Q: A lone phenylalanine stands out in a site rich in glutamate and glutamine. It belongs to a Tolumonas protein of the arsenate reductase family, and the binder is an antibody Fv.

The target sequence is: MAVTIYGIKTCDSVKKAQNWLKQNNIAFELIDFKQTPPDEAQISQWCQSAGWEKLLNKQSKTFRELPPEQKVVHDEEQAIALMHQFPLLIKRPVLVSEENIMIGFSESAYNSLIN

The starting design is: VH: EVQLVQSGAEVKKPGASVKVSCKASGYIIIFYDMYWVRQAPGQGLEWIGEINIYLGITNFNEKFKSRATLTVDTSTSTAYLELSSLRSEDTAVYYCARWSVHYYWGQGTLVTVSS VL: DIQMTQSPSSLSASVGDRVTITCKASQNIGNFLAWFQQKPGKAPKGLIRSASTLESGVPSRFSGSGSGTDFTLTISSLQPEDFATYYCQQRYSGPLTFGQGTKVEIK

Here is the predicted structure of the unmutated complex.
Amino acid sequence: MAVTIYGIKTCDSVKKAQNWLKQNNIAFELIDFKQTPPDEAQISQWCQSAGWEKLLNKQSKTFRELPPEQKVVHDEEQAIALMHQFPLLIKRPVLVSEENIMIGFSESAYNSLIN
Amino acid sequence: EVQLVQSGAEVKKPGASVKVSCKASGYIIIFYDMYWVRQAPGQGLEWIGEINIYLGITNFNEKFKSRATLTVDTSTSTAYLELSSLRSEDTAVYYCARWSVHYYWGQGTLVTVSS
Amino acid sequence: DIQMTQSPSSLSASVGDRVTITCKASQNIGNFLAWFQQKPGKAPKGLIRSASTLESGVPSRFSGSGSGTDFTLTISSLQPEDFATYYCQQRYSGPLTFGQGTKVEIK
Repeated sequence: MAVTIYGIKTCDSVKKAQNWLKQNNIAFELIDFKQTPPDEAQISQWCQSAGWEKLLNKQSKTFRELPPEQKVVHDEEQAIALMHQFPLLIKRPVLVSEENIMIGFSESAYNSLIN
Repeated sequence: EVQLVQSGAEVKKPGASVKVSCKASGYIIIFYDMYWVRQAPGQGLEWIGEINIYLGITNFNEKFKSRATLTVDTSTSTAYLELSSLRSEDTAVYYCARWSVHYYWGQGTLVTVSS
Repeated sequence: DIQMTQSPSSLSASVGDRVTITCKASQNIGNFLAWFQQKPGKAPKGLIRSASTLESGVPSRFSGSGSGTDFTLTISSLQPEDFATYYCQQRYSGPLTFGQGTKVEIK
């Protein structure tokens, strides 16, 4: 089963996700947002699956530091453009498997990966 | 008021390099990506690349990737495009642009490459 | 790469005419489509973002429509200052690409 984890490698929730996958013998690849930021097409696909409100982290330090004109997000297209420009606004980790996208680390949600 | 003011026209010989500056005012440069575009005489617009100033990450049109460098000096709020190994077909007007929230373009910098 | 194809390449029109310019993307780009106007010797000027949203200060005679692959810029009643070249641009996926331009000339 091929699994990709997107996020920041030093982030606590990303570390928890990786440890959970290792403990359950699930092979994965980590893609760091700072080194390999997602393009708008990829973010759009995640939004289609999870919804932009779930994906956009308005509680982050990055969001709080934005100019006021950029903090006004009314729809999916605005959210995607903002997350493309500031990947640190994307909630992490994003786990992508064959047919699933999971936002954030939740042990109960991750248990669905085990048959 | 947002302004992008570019350096003056340049005349170069084939094989030389050129460095075009783009000074931003009226906003904090690190919160907005900077785009570079060129237009050969009588031709359409061609995207050269972009710099995510917040992350310091560049993306290039593959055509220019081996010869183009994008940098920013945040202390002077100035973005730079450097294009090396110039050829006659590099003769064009070079623009910097900010396309986040509103569209802003520099006034253009004519670079002429002739022997 | 996403190719953007504009039609027509040029047109001649009179003041007061309704002008329609089309832009076709080689794949679905949602509404990540911009329109720019450029007059000779000048930098481009943003007209429309997100396929249909007018930029501040752009006259209401300009409108944009479409999503996915087929987009249209309409000038409902052409004015003397509208004789220019118009470009579409996609911002969905790199490399960012422009249409080849549509020159609107005085008939």

How do they meet?

A: That residue, Phe86, sits in a loop between Gln85 and Pro87, under the heavy chain's first two binding loops. The light chain faces Glu40, Ala41 and Glu77 on the target's helices. H: and L: mark the antibody's heavy and light chains, each numbered sequentially rather than by an antibody scheme; target residues have no prefix. Every structure and binding effect here is computed, not measured.

Q: What happens in the first round, with H:Phe31Tyr and L:Phe32Leu?

A: Predicted affinity rises, and this becomes the current lead. In CDR-H1, the tyrosine keeps the phenylalanine's packing against Pro67 and Phe86 and its backbone hydrogen bonds to Gln70 and Gln85, but leaves Glu65 and Leu66. In CDR-L1, the leucine stays against Glu77 and Ile80 and trades Glu40 for Glu76. The pose shifts too, so neither change can take the credit alone.

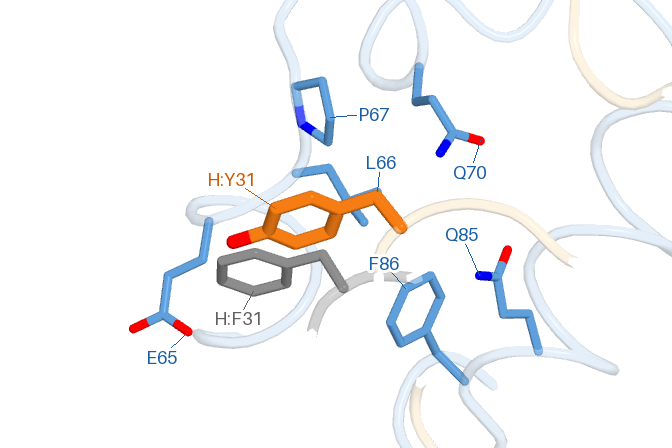
H:Phe31Tyr near Pro67, Gln70, Gln85 and Phe86, with the old side chain gray, the new one orange and target residues blue. Throughout, dashed lines are the polar contacts of just the one model drawn; the text counts only contacts that most of the models share.

Q: What about H:Tyr54Phe with L:Arg49Leu?

A: Predicted affinity falls sharply, and no reliable pose emerges. In the lead, H:Tyr54 of CDR-H2 rests on Phe86, while the framework residue L:Arg49 forms salt bridges with Asp75 and Glu77. Phenylalanine keeps a ring, but leucine cannot pair with acids, making the lost charge the likelier cause.

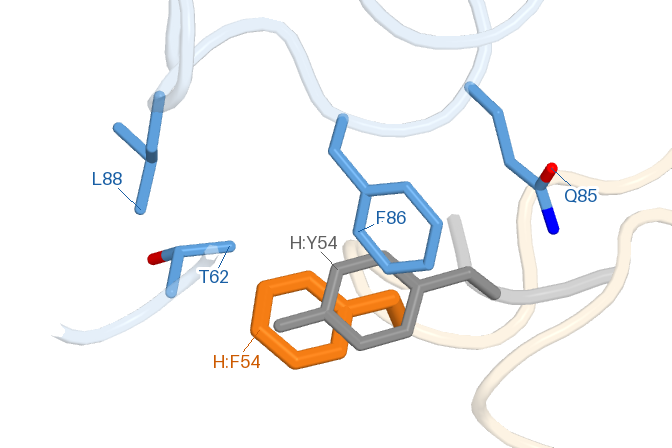
H:Tyr54Phe beside Thr62, Gln85, Phe86 and Leu88.

Q: And H:Asp33Gln with L:Tyr92Leu?

A: Predicted affinity holds about level, so the lead stays. The CDR-H1 aspartate lies against Gln85; the longer glutamine also reaches Ala81 and His84 with hydrogen bonds. In CDR-L3, leucine preserves the tyrosine's packing and backbone bond with Ser44. Backbone bonds to Gln85 and Glu77 disappear elsewhere, perhaps offsetting the gains.

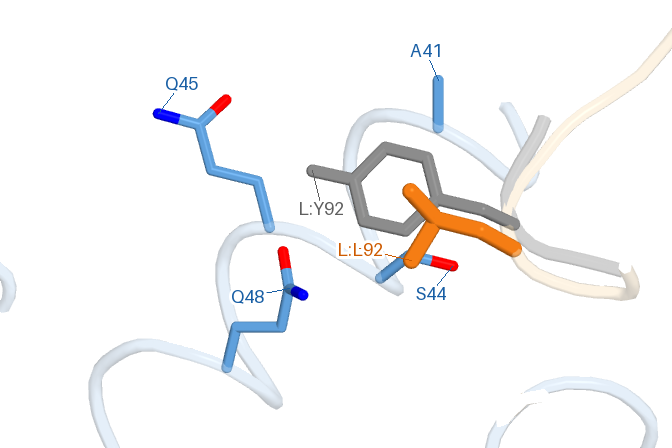
L:Tyr92Leu beside Ala41, Ser44, Gln45 and Gln48.

Q: How do H:Tyr32Met and H:Tyr103Pro fare?

A: The model finds binding far less likely and cannot place the antibody with confidence. In the lead, H:Tyr32 hydrogen-bonds to Glu69 and touches Gln70, while H:Tyr103 in CDR-H3 bonds to and packs against Glu77. Both replacements give up a ring and a hydroxyl, and proline may also distort the loop.

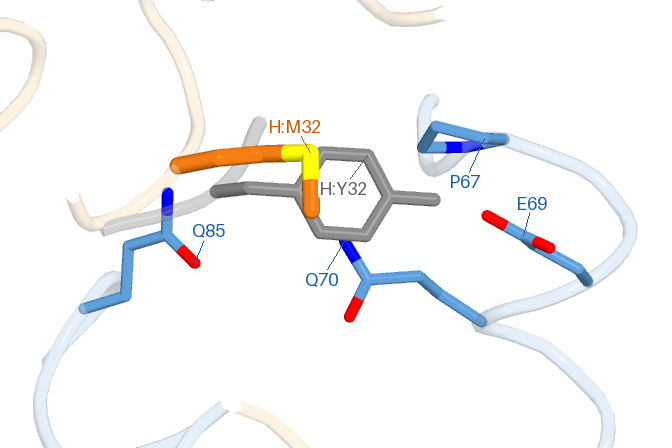
H:Tyr32Met, laid onto the earlier design's pose, near Pro67, Glu69 and Gln70.

Q: What follows from H:Ser100Val and L:Ile29Phe?

A: Together they are expected to enhance affinity, and both enter the current lead. In CDR-H3, the serine's hydrogen bond to Gln70 gives way to valine packing against Gln85, whose side chain offers nonpolar carbons as well as an amide. H:Tyr32 gains packing on Pro67 and Glu69, though two backbone bonds to Gln85 go. L:29 only grazes Gln48 before and after, so valine is the more plausible contributor.

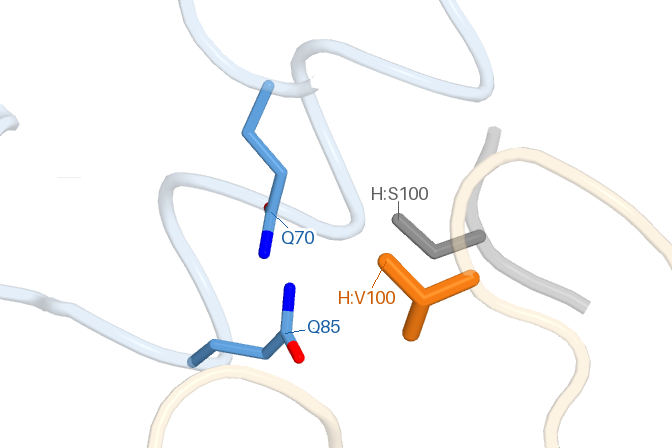
H:Ser100Val beside Gln70 and Gln85.

Q: Suppose H:Asp33Val comes with L:Tyr92Leu?

A: Predicted affinity falls. Valine keeps the aspartate's contacts with Gln85. In the present lead, however, L:Tyr92 shares a backbone hydrogen bond with Ala41, packs on Ala41 and Ser44, and bonds to Gln45; leucine retains only the Ala41 packing. Since this leucine was tolerated earlier, its effect may depend on the pose or the accompanying change.

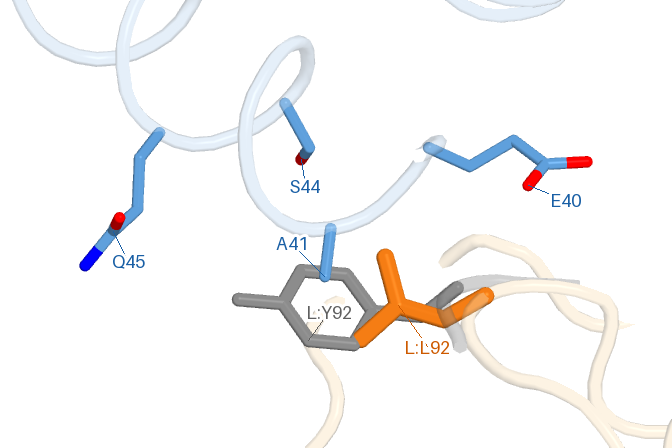
L:Tyr92Leu near Glu40, Ala41, Ser44 and Gln45.

Q: What do H:Glu50Trp and L:Arg49Val do?

A: They are expected to reduce affinity greatly. Tryptophan removes a CDR-H2 negative charge near Glu40 and settles against His84, which looks helpful in itself. But valine gives up the arginine's salt bridge to Asp75, and L:Arg91 loses its own to Glu77. Those losses may outweigh any relief, or tryptophan may be too bulky.

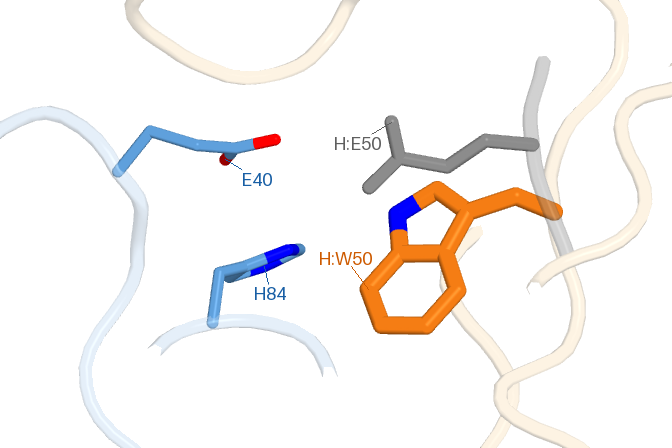
H:Glu50Trp beside Glu40 and His84.

Q: How about H:Asp33Val with H:Val101Tyr?

A: By the model, this variant is less likely to bind. H:Val33 keeps the backbone bond to Gln85 but not the packing. In CDR-H3, tyrosine extends the valine's Glu69 contact to Gln78, yet H:Tyr32 slips off Pro67 and H:Val100 moves from Gln85 to Ala81. The larger ring may disturb its neighbours, though H:Asp33Val is common to both setbacks involving that position.

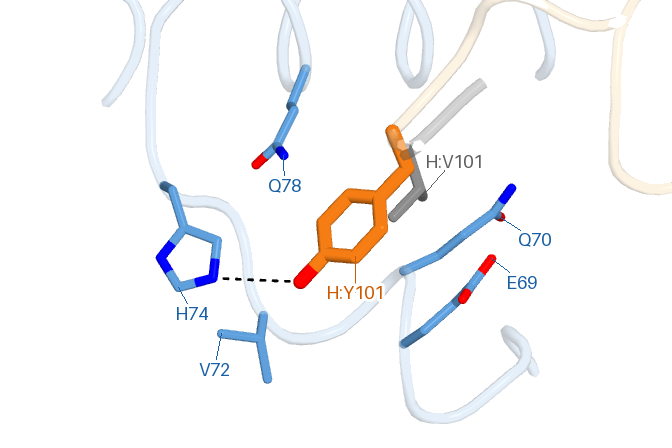
H:Val101Tyr near Glu69, Gln70, His74 and Gln78.

Q: And L:Arg49Gly with L:Tyr92Ser?

A: Predicted affinity drops steeply, with no dependable pose to inspect. Glycine cannot replace the salt bridge to Asp75, and serine is much smaller than the ring lying against Ala41 and Ser44. Two light-chain footholds are probably lost at once.

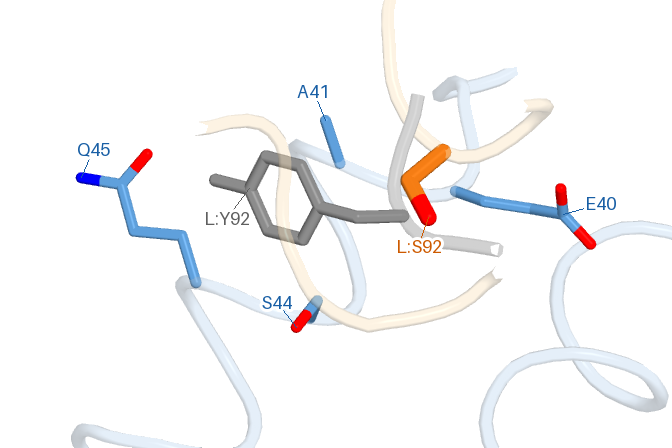
L:Tyr92Ser near Glu40, Ala41, Ser44 and Gln45.

Q: What if H:Tyr31Phe and L:Leu32Phe restore the original residues?

A: Binding becomes far less likely, by the model. The local contacts hardly explain it: H:Phe31 still meets Pro67 and Phe86, even adding a backbone bond to Gln85, and L:Phe32 still meets Glu77 and Ile80. Elsewhere, the H:Asp33 bond to Gln85, the L:Arg49 salt bridge and the L:Tyr92 bond to Gln45 vanish. The tyrosine and leucine pair may therefore help by positioning the whole Fv.

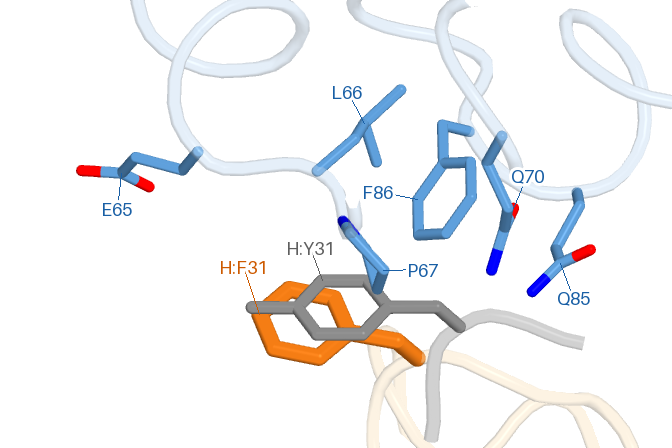
H:Tyr31Phe near Pro67, Gln70, Gln85 and Phe86.

Q: What comes of H:Glu50Thr with L:Tyr92Ser?

A: A large fall in predicted affinity. Threonine removes the like-charge pairing with Glu40 but makes no lasting contact. Serine only brushes Ala41 and Ser44, without the tyrosine's hydrogen bonds. New bonds to His84 and Glu40 elsewhere apparently cannot compensate. Both variants with L:Ser92 fare poorly, suggesting that this position needs bulk.

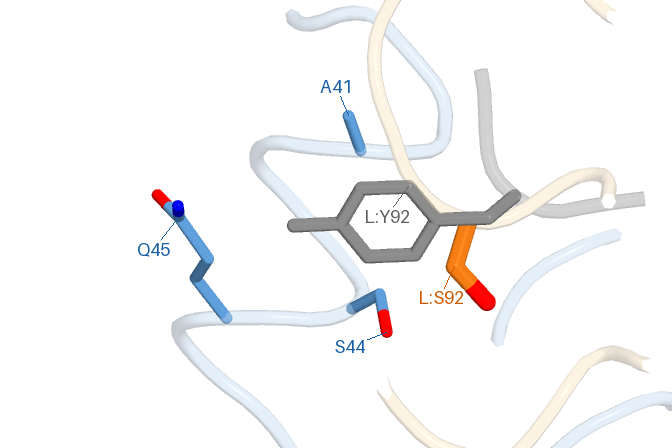
L:Tyr92Ser beside Ala41, Ser44 and Gln45.

Q: Where do H:Asn52Ser and L:Arg49Lys lead?

A: The pair is expected to reduce affinity. Lysine preserves the salt bridge to Asp75. In CDR-H2, the asparagine bonds to the Gln85 backbone, whereas the shorter serine scarcely reaches His84 or Gln85. H:Asp33 also loses its bond to Gln85 and approaches the similarly charged Glu40. A looser hold on Gln85 is a plausible cause, though lysine is not cleared.

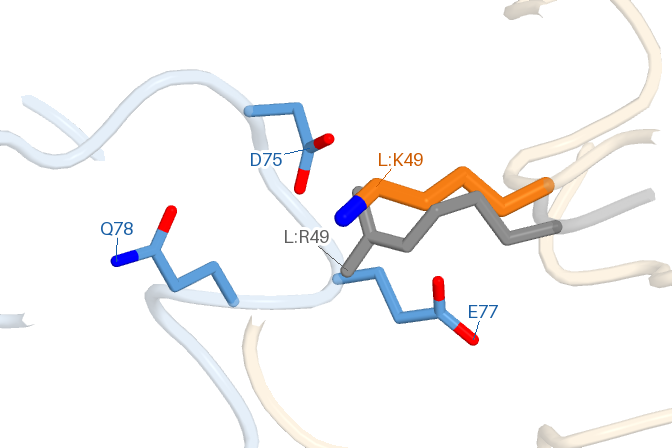
L:Arg49Lys beside Asp75, Glu77 and Gln78.

Q: What about H:Tyr32Phe with L:Phe29Leu?

A: Predicted affinity is essentially unchanged, and the lead stands. H:Phe32 keeps the packing against Pro67, Glu69 and Gln70 while losing the hydrogen bond to Glu69, so the ring seems to matter more than the hydroxyl. L:Leu29, like the phenylalanine, only skims Gln48. Around Glu77, new packing appears as the L:Ser50 hydrogen bonds go.

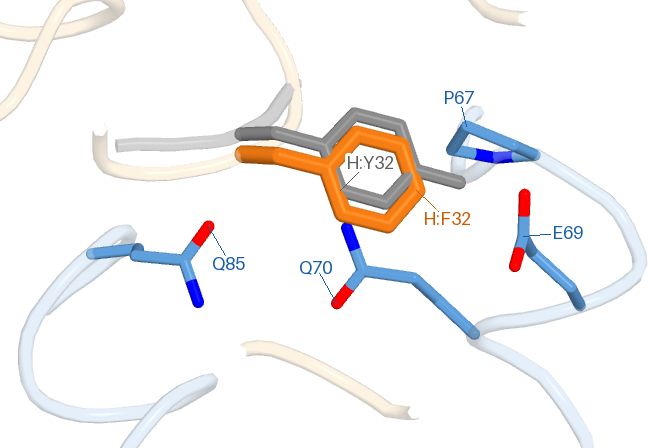
H:Tyr32Phe beside Pro67, Glu69 and Gln70.

Q: And H:Tyr32Phe with H:Tyr103Phe?

A: Here predicted affinity falls. H:Phe32 behaves as before, but H:Phe103 loses the tyrosine's hydrogen bond to Glu77 and has no stable contact left. Comparison with the previous round points to the H:Tyr103 hydroxyl, a good donor for a carboxylate, although losing both hydroxyls together could also matter.

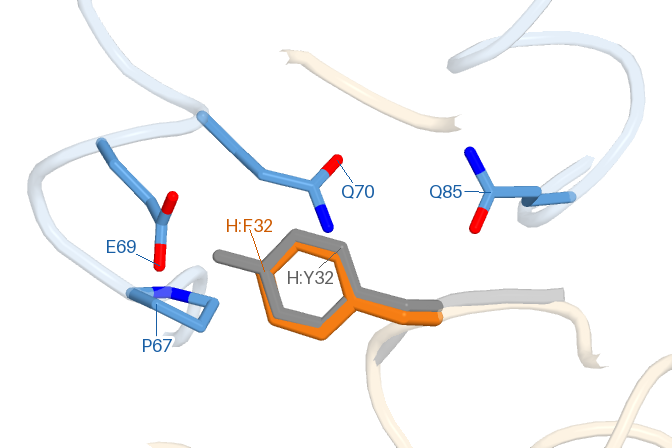
H:Tyr32Phe near Pro67, Glu69, Gln70 and Gln85.

Q: How does the design respond to H:Asp33Gln and H:Val100Gly?

A: It is much less likely to bind, according to the model. Glutamine keeps the backbone bond to Gln85 and adds a bond to His84, but neither position still packs against Gln85, and glycine merely grazes Ala81. H:Tyr32 and H:Val101 lose packing on Glu69. As H:Asp33Gln was tolerated earlier, suspicion falls on glycine, which may leave a gap and loosen CDR-H3.

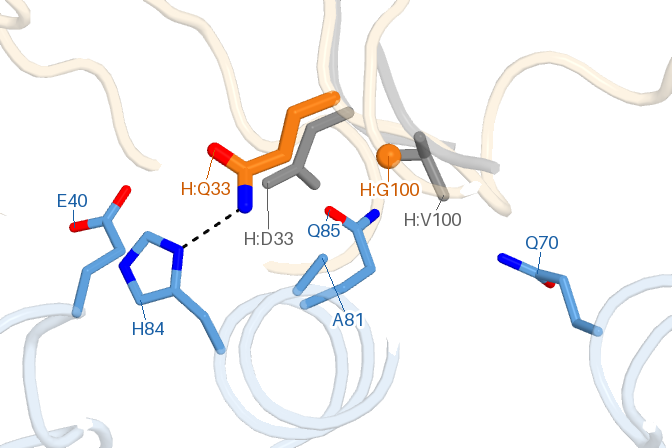
H:Asp33Gln and H:Val100Gly near Gln70, Ala81, His84 and Gln85.

Q: What is the effect of H:Leu55Ala with L:Arg49Lys?

A: They are expected to reduce affinity substantially. Lysine again keeps the Asp75 salt bridge, while alanine in CDR-H2 loses the leucine's contact with Pro87. The fall exceeds that of the other lysine variant, suggesting that covering the nonpolar proline ring is valuable.

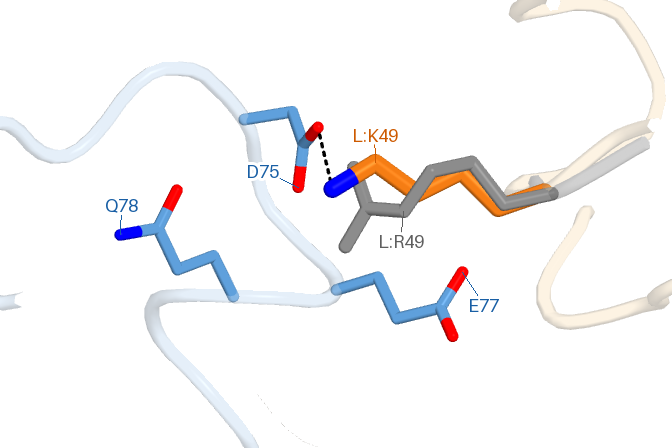
L:Arg49Lys near Asp75, Glu77 and Gln78.

Q: And H:Asp33Pro with L:Phe29Leu?

A: Predicted affinity stays about the same, so neither is kept. Proline gives up the aspartate's backbone bond and packing with Gln85, but H:Ile30 and H:Asn52 gain hydrogen bonds to that residue, perhaps making up the difference. L:29 remains at the fringe, by Gln48.

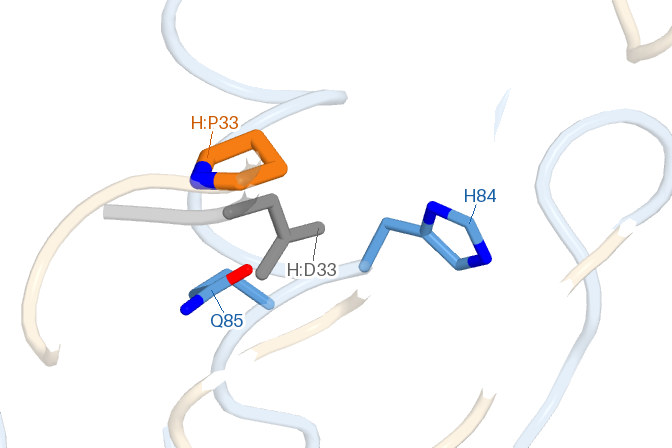
H:Asp33Pro beside His84 and Gln85.

Q: Which design comes out best overall?

A: The fifth round's, carrying H:Phe31Tyr, H:Ser100Val, L:Ile29Phe and L:Phe32Leu. Its predicted affinity is far above the starting design's, although the modelled interface is only moderately confident.

Its sequence is: VH: EVQLVQSGAEVKKPGASVKVSCKASGYIIIYYDMYWVRQAPGQGLEWIGEINIYLGITNFNEKFKSRATLTVDTSTSTAYLELSSLRSEDTAVYYCARWVVHYYWGQGTLVTVSS VL: DIQMTQSPSSLSASVGDRVTITCKASQNFGNLLAWFQQKPGKAPKGLIRSASTLESGVPSRFSGSGSGTDFTLTISSLQPEDFATYYCQQRYSGPLTFGQGTKVEIK

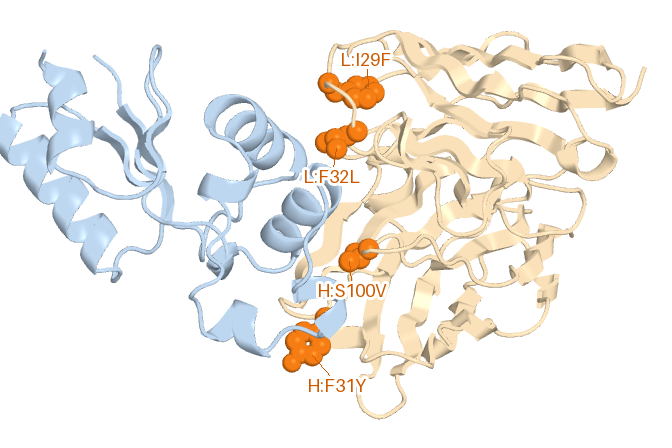
The whole final complex, with the target pale blue, the binder pale orange and side chains that differ from the start as orange spheres.

Q: What does this target want from a binder?

A: Every round pairs two changes, so single positions are judged by inference. The predictions favor nonpolar cover for Pro67, Phe86 and Pro87: rings at H:31, H:32 and H:54, and leucine at H:55. Tyrosine at H:31 is preferred in combination with leucine at L:32. Around Gln85, they favor valine packing from H:100 and an asparagine hydrogen bond from H:52.

The acidic residues are best met with positive charges and donors: H:Arg98 for Glu69, L:Arg49 for Asp75, and L:Arg91 and H:Tyr103 for Glu77. The helix carrying Ala41, Ser44 and Gln45 suits a large side chain at L:92, preferably tyrosine.

There is some latitude at L:29, in the hydroxyl of H:32, and at H:33, where variants with glutamine or proline can hold level but those with valine fall. The predictions argue against removing the charge at L:49, dropping the H:103 hydroxyl, or putting very small side chains at H:55, H:100 or L:92.